Reading a nanobody's interface with RlpA

The starting design is a 116-residue nanobody modelled against the probable endolytic peptidoglycan transglycosylase RlpA, a bacterial protein, with CDR3 supplying much of the contact. All structures and binding outcomes here come from computation, not experiment.

Target sequence: MKPFLLFSFLTLFLFSCSRSLYTETGVASWYGDDFHGKKTANGEIFSKRKLTAAHKTLNFNCMVKVTNLDNGKSVVVRINDRGPFVKGRIIDLSKKAAKKIGLIKSGTAKVKIVAVENYKKGK

Starting nanobody: EVQLVESGGGLVQAGGSLRLSCAASGSIFSDNLMGWYRQAPGKQRVVVASITSDGSTKYSNSVKGRFTISRDNAKNTVYLQMNSLKPEDTAVYYCWLSLSIRLRYWGQGTQVTVSS

Co-folded model of the target and the binder:
């Protein structure tokens, strides 16, 4: 049988189980309608109707849970852009994501973001 | 602030080749999208090619198979190798950089003229 293949699987699984959570608290905002159809930093066409977000450093395609600390509502977004590059702001949401957590009317809100895997190289 | 400086444009006969370069300087984050647009006289600006920082490329149909985009991330420089040039490729070629959908920059442009 293939003991070498089994050892390689076990080694990868053990390293994956040692990952820590990424958490960050800060201000979220959302993209206005004028950005719909424009290209993001990872080369995608931005859609205001998809659950996506920008972050300064989290890996592209990483999944992030965003909780609005004012109302407790949460949404999961995929990182497909970079930024925001404004002091105190940590994440820019698509319109759809902002709507799901009640951020449209206020324009900004304090949020907590959590990622559990693939948020940095080797994590 | 970001500056983009294009070079490598000029006059070339149909069937010839040119290589464009664009060096980006300033406050540049490593994950970005670079590319080229072109504008012929009296026409609107159109996409030519783009490349992500991890090397994923896209081309317009009019240049696919003839043009190759590449980049050197250490130098923040993007290149456009243009082969099998045609008179309809005559345009001002603009380098383009996106640090994010909110932070996008254009170069001054470099003229490419393809004679028949």
């Amino acid at each position: 049988m293939k003991p070498f293949l089994l050892f390689s699987f076990l080694t990868l699984f053990l390293f994956s189980c040692s990952r820590s959570l990424y958490t960050e608290t800060g201000v979220a905002s959302w993209y206005g309608d004028d950005f719909h159809g424009k290209k993001t930093a990872n080369g995608e066409i931005f859609s205001k109707r998809k659950l996506t977000a920008a972050h300064k450093t989290l890996n592209f395609n990483c999944m992030v849970k965003v909780t609005n600390l004012d109302n407790g509502k949460s949404v999961v977004v995929r990182i497909n852009d970079r930024g925001p590059f404004v002091k105190g702001r940590i994440i820019d949401l698509s319109k759809k994501a902002a709507k799901k957590i009640g951020l449209i009317k206020s324009g900004t809100a304090k949020v907590k973001i959590v990622a559990v895997e693939n948020y940095k190289k080797g994590k | 602030e970001v500056q983009l400086v294009e070079s490598g444009g000029g006059l070339v006969q149909a069937g010839g080749s040119l290589r464009l370069s664009c060096a980006a300087s300033g406050s540049i984050f490593s994950d970005n999208l670079m590319g080229w647009y072109r504008q012929a006289p009296g026409k609107q600006r159109v996409v030519v090619a783009s490349i992500t920082s991890d090397g994923s490329t896209k081309y317009s149909n009019s240049v696919k198979g003839r043009f190759t985009i590449s980049r050197d991330n250490a130098k923040n420089t993007v290149y456009l190798q243009m082969n099998s040039l045609k008179p309809e490729d005559t345009a001002v070629y603009y380098c383009w950089l996106s640090l994010s959908i909110r932070l996008r920059y254009w170069g001054q442009g470099t003229q490419v003229t393809v004679s028949s």

Numbering is sequential along each chain, not by antibody convention. The binder's Ile101 nestles among target Tyr31, Phe35 and Phe46, while its Asp31 and Arg102 form salt bridges with target Arg82 and Asp92. Each variant mutates the incumbent, the best binder so far.

1. Is weaker binding predicted with isoleucine in place of Phe29, which rests on target Phe85, and serine in place of Asp31, which pairs with target Arg82? Yes, weaker binding is predicted. Ile29 meets target Arg82 and Phe85, and Ser31 stays close, but the lost salt bridge may be costly.

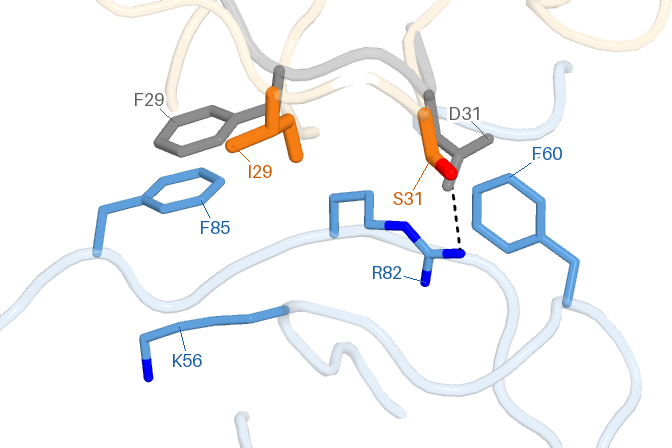
Ile29 and Ser31 near target Lys56, Phe60, Arg82 and Phe85, with old side chains gray, new ones orange and target residues blue. These views use one predicted model apiece and draw its polar contacts as dashes; the text counts only contacts that most of the models share.

2. Is the interaction likely to be reinforced by serine in place of Leu99 and glycine in place of Ser100, both grazing target Ala41, Arg82 and Phe85? No, it is likely undermined severely. No reliable pose emerges; perhaps these smaller residues leave CDR3 too flexible.

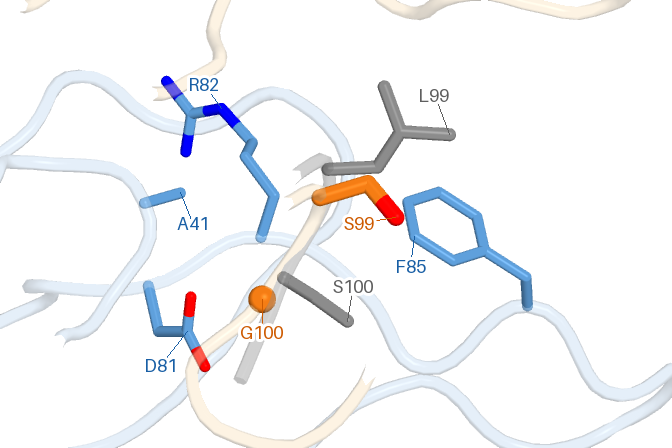
Ser99 and Gly100 overlaid on the earlier pose, near target Ala41, Arg82 and Phe85.

3. Is this expected to be a worse binder with glycine in place of Phe29, beside target Phe85, and alanine in place of Arg102, which engages target Trp30, Tyr31, Phe35 and Asp92? Yes, it is predicted to bind worse. Gly29 loses contact and Ala102 retains only target Phe35, so lost packing and charge pairing may both matter.

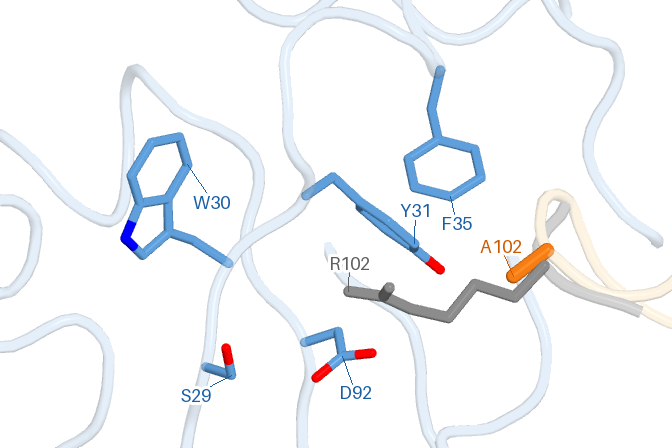
Alanine in place of Arg102, near target Trp30, Tyr31, Phe35 and Asp92.

4. How should a variant rank with glutamate in place of Asp31 and tyrosine in place of Arg102, the partners of target Arg82 and Asp92? Far below the incumbent in predicted binding. Its placement is uncertain. Tyrosine cannot form a salt bridge, and glutamate may be too long despite keeping the charge.

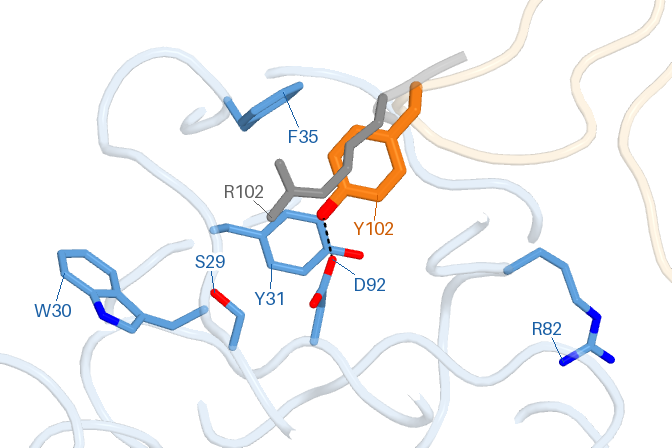
Tyrosine in place of Arg102, near target Tyr31, Phe35 and Asp92.

5. Is it true that predicted binding stays about equal with phenylalanine in place of Asn32, which skims target Ala41, and aspartate in place of Ile101, amid the target's aromatic rings? False; predicted binding is far worse, with no dependable pose. A charge in that greasy pocket, beside target Asp81, is a plausible cause.

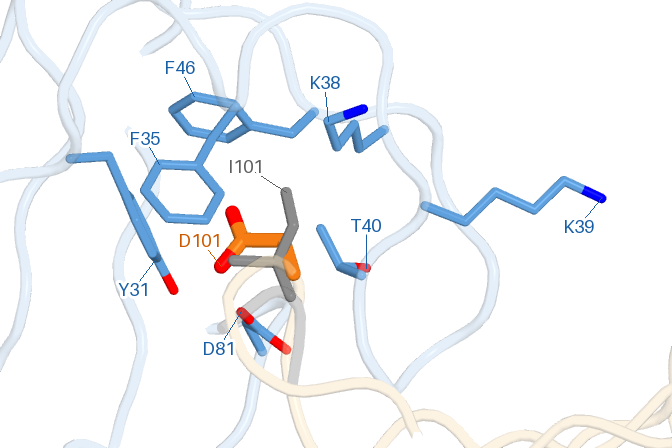
Aspartate in place of Ile101, overlaid on the earlier pose, near target Tyr31, Phe35, Phe46 and Asp81.

6. Would weaker binding be expected with glycine in place of Asp31, paired with target Arg82, and aspartate in place of Arg104, against target Lys38? Yes, much weaker binding is expected. The complex is not convincingly modelled. Any relief of repulsion near Lys38 apparently cannot offset the costs, possibly including the missing salt bridge.

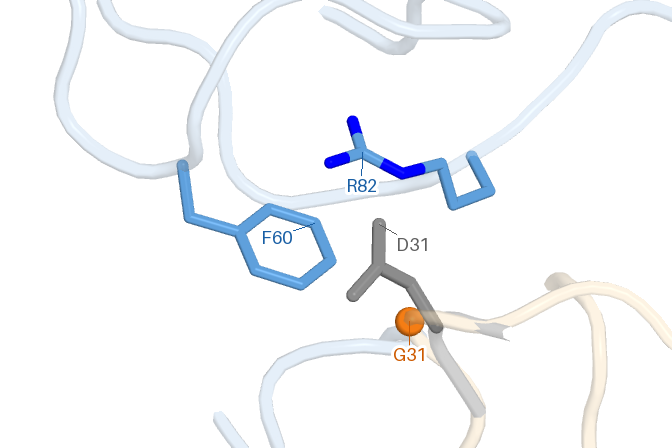
Glycine in place of Asp31, overlaid on the earlier pose, near target Phe60 and Arg82.

7. Is the interaction likely to be reinforced by aspartate in place of Lys58, hydrogen-bonded to target Gly43's backbone, and arginine in place of Ser98, which brushes target Lys39? Yes, likely reinforced, and this variant becomes the incumbent. Arg98 lies along target Lys39, Thr40 and Ala41, Asp58 just reaches Lys39, and binder Leu33 gains a backbone hydrogen bond with Ala41. Added contact or better charge matching could be responsible.

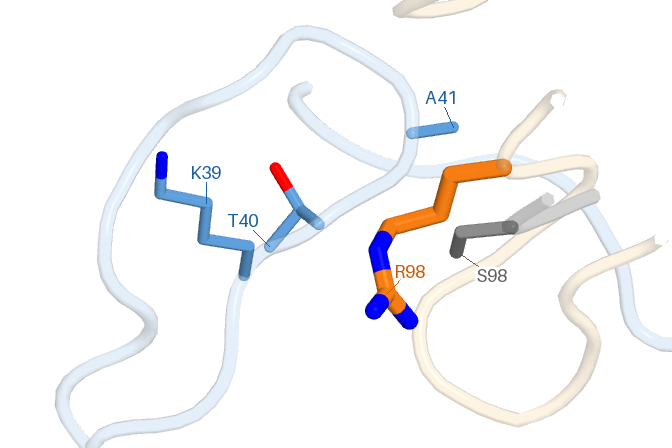
Arginine in place of Ser98, near target Lys39, Thr40 and Ala41.

8. Is this expected to be a worse binder with tyrosine in place of Ser50, just touching target Lys39, and glycine in place of Arg98, along target Lys39 to Ala41? Yes, it is predicted to bind far worse. No trustworthy pose results; tyrosine may crowd the interface, or glycine may loosen CDR3.

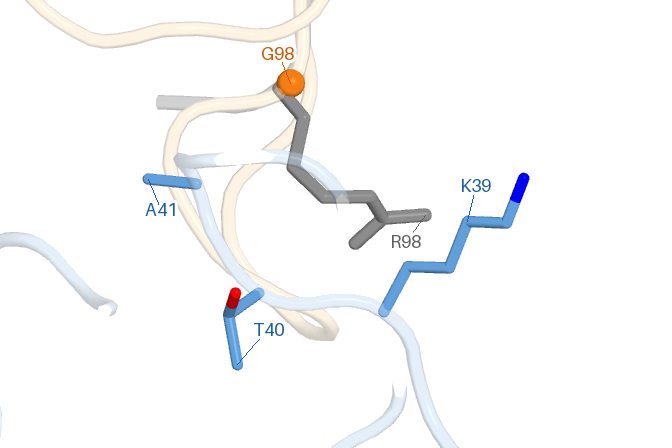
Glycine in place of Arg98, overlaid on the earlier pose, near target Lys39, Thr40 and Ala41.

9. How should a variant rank with histidine in place of Ser100, against target Arg82, and phenylalanine in place of Ile101, in the aromatic pocket? Far below the incumbent in predicted binding. Its position is unresolved, perhaps because the larger rings overfill the site.

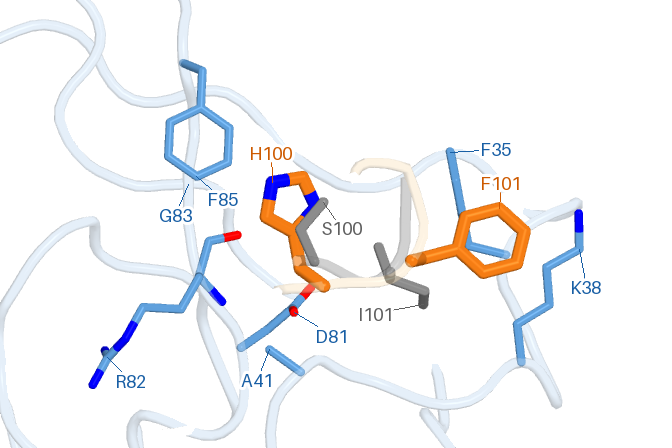
His100 and Phe101 overlaid on the earlier pose, near target Phe35, Asp81, Arg82 and Phe85.

10. Is it true that predicted binding stays about equal with aspartate in place of Asn32, grazing target Ala41 and Arg82, and valine in place of the pocket-filling Ile101? False; predicted binding is worse. Asp32 grazes only Ala41, Val101 keeps the aromatic contacts but misses target Lys38, and binder Leu33 loses its backbone hydrogen bond. Valine may slightly underfill the pocket.

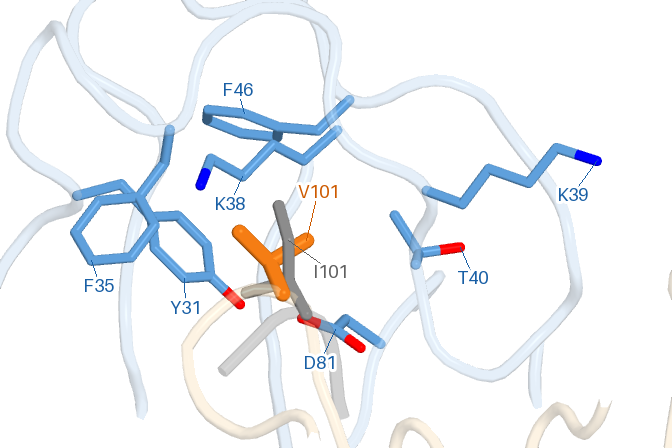
Valine in place of Ile101, near target Tyr31, Phe35, Lys38 and Phe46.

11. Is weaker binding predicted with glutamate in place of Leu33, by target Ala41 and Gly43, and lysine in place of Leu99, against target Phe85? Yes, much weaker binding is predicted. No credible arrangement appears, suggesting that charge suits at least one of these nonpolar positions poorly.

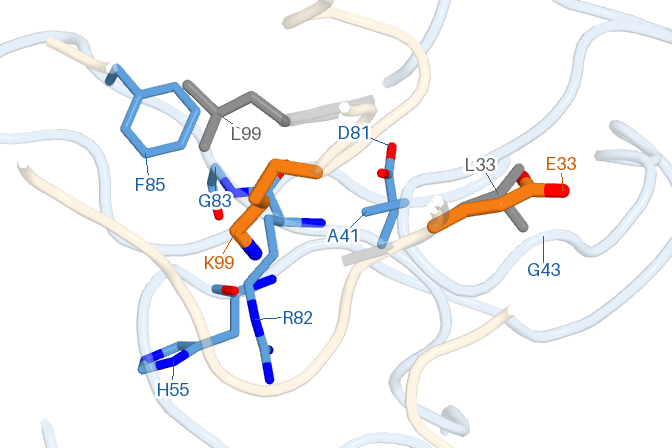
Glu33 and Lys99 overlaid on the earlier pose, near target Ala41, Gly43, Arg82 and Phe85.

12. Is the interaction likely to be reinforced by glycine in place of Asp31, which meets target Phe60 and Arg82, and alanine in place of Ser50, at the edge of target Lys39? No, it is likely undermined badly. The pose becomes uncertain, and the lost salt bridge is again a suspect.

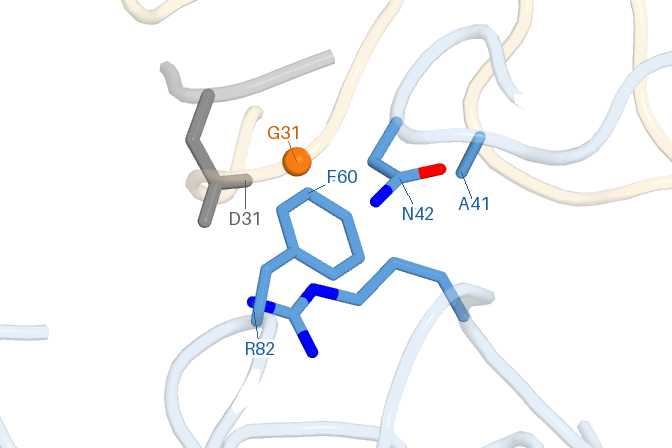
Glycine in place of Asp31, overlaid on the earlier pose, near target Phe60 and Arg82.

13. Is this expected to be a worse binder with asparagine in place of Asp31, the partner of target Arg82, and valine in place of Leu33, by target Ala41 and Gly43? Yes, it is predicted to bind far worse, without a reliable pose. Asparagine keeps the shape but not the charge, though the shorter valine could also contribute.

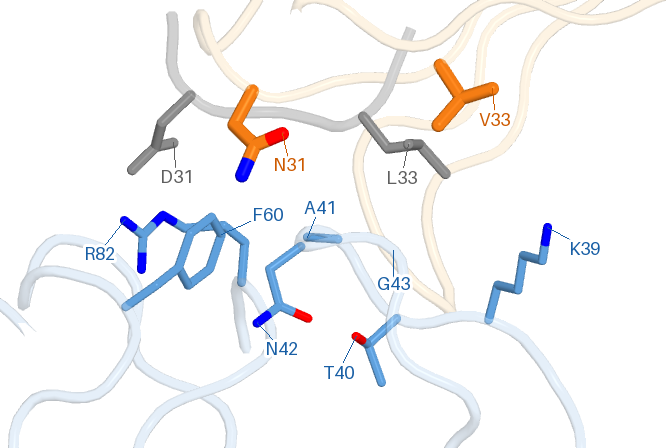
Asn31 and Val33 near target Ala41, Gly43, Phe60 and Arg82.

14. How should a variant rank with asparagine in place of Ser50, which skims target Lys39, and valine in place of Arg98, along target Lys39 to Ala41? Above the incumbent in predicted binding, so both mutations carry forward. The new residues make only light contact, but binder Trp96 now meets Lys39. Removing a bulky positive neighbor may let that lysine settle against the nanobody.

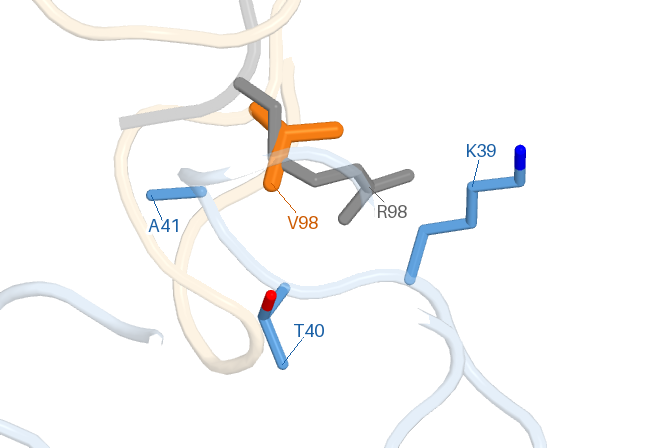
Valine in place of Arg98, near target Lys39, Thr40 and Ala41.

15. Is it true that predicted binding stays about equal with arginine in place of Val98, which brushes target Lys39 to Ala41, and lysine in place of Arg102, paired with target Asp92? False; predicted binding is worse. Lys102 keeps the salt bridge but lies near positive target Arg89. Arg98 presses against Lys39, perhaps displacing binder Leu33, Asp58 and Trp96, which all lose contact with it.

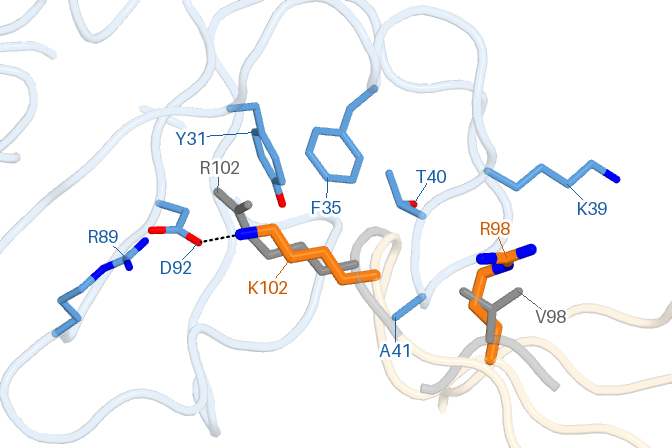
Arg98 and Lys102 near target Lys39, Phe35, Arg89 and Asp92.

16. Would weaker binding be expected with serine in place of Asp54, which has no lasting target contact, and arginine in place of Val98, lightly touching target Lys39 to Ala41? Yes, weaker binding is expected. Ser54 stays clear, while Arg98 meets Lys39 and the same binder residues lose it. The repetition implicates arginine in this setting, although it was part of an earlier gain over serine.

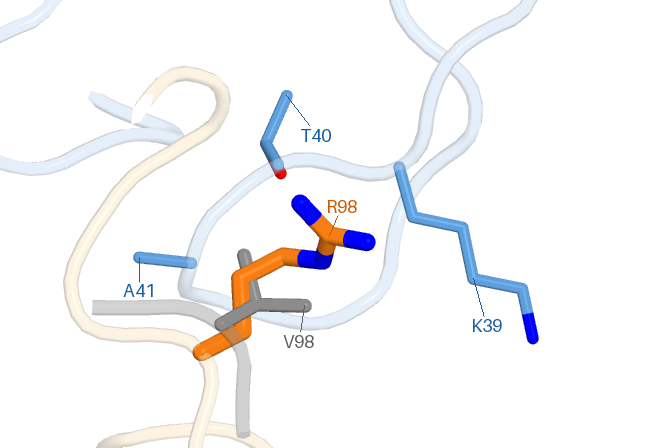
Arginine in place of Val98, near target Lys39, Thr40 and Ala41.

17. Is the interaction likely to be reinforced by asparagine in place of Phe29, on target Phe85, and lysine in place of Arg102, which meets target Tyr31, Phe35 and Asp92? Yes, likely reinforced, making this the incumbent. Both new residues keep the same partners, so the contacts do not explain the gain.

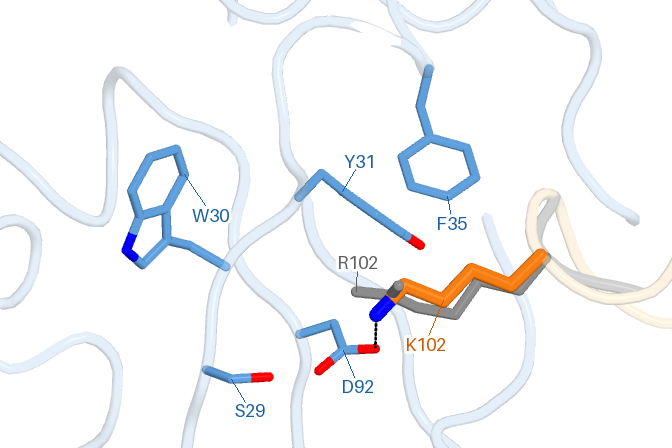
Lysine in place of Arg102, near target Tyr31, Phe35 and Asp92.

18. Is this expected to be a worse binder with phenylalanine in place of Asn29, on target Phe85, and asparagine in place of Asp31, against target Phe60 and Arg82? Yes, it is predicted to bind worse. Phe29 makes no lasting contact and Asn31 shifts to Phe85, suggesting that the salt bridge helps position CDR1.

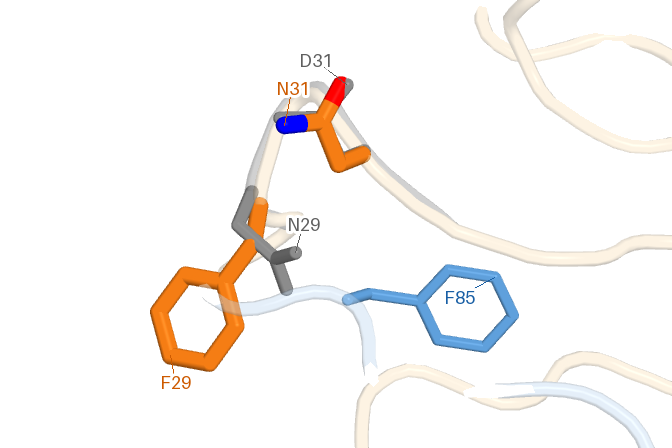
Phe29 and Asn31 near target Phe85, with the old binder overlaid on the new pose.

The best design overall is variant 17, carrying Asn29, Asn50, Asp58, Val98 and Lys102. Its interface is confidently modelled, and it is predicted to bind far better than the starting design.

Final nanobody: EVQLVESGGGLVQAGGSLRLSCAASGSINSDNLMGWYRQAPGKQRVVVANITSDGSTDYSNSVKGRFTISRDNAKNTVYLQMNSLKPEDTAVYYCWLVLSIKLRYWGQGTQVTVSS

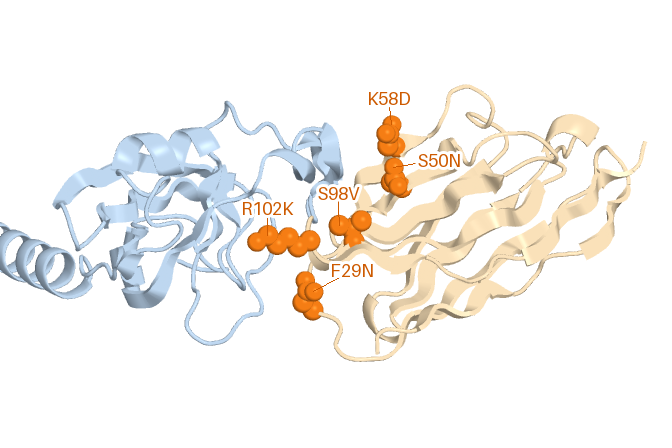
The final complex, with the target pale blue, the binder pale orange and side chains that differ from the start as orange spheres.

What does this target want from a binder? Mutations came in pairs, so individual preferences are inferences. The predictions favor isoleucine at binder position 101, filling the pocket of target Tyr31, Phe35 and Phe46 and hydrogen-bonding through its backbone to target Asp81. They favor aspartate at 31 for target Arg82, and lysine or arginine at 102 for target Asp92. Target Lys39 appears best served by binder Leu33, Trp96 and Asp58, with a compact valine at 98 and asparagine at 50 nearby. Binder Asn29 and Leu103 cover target Phe85, and Arg104 lies against target Lys38.

The predictions disfavor replacing the binder's Asp31, resizing or charging Ile101, removing the positive charge at 102, and restoring arginine at 98 once Asn50 is present. Variants with glycine in CDR3, or charges in place of Leu33 and Leu99, also fare poorly.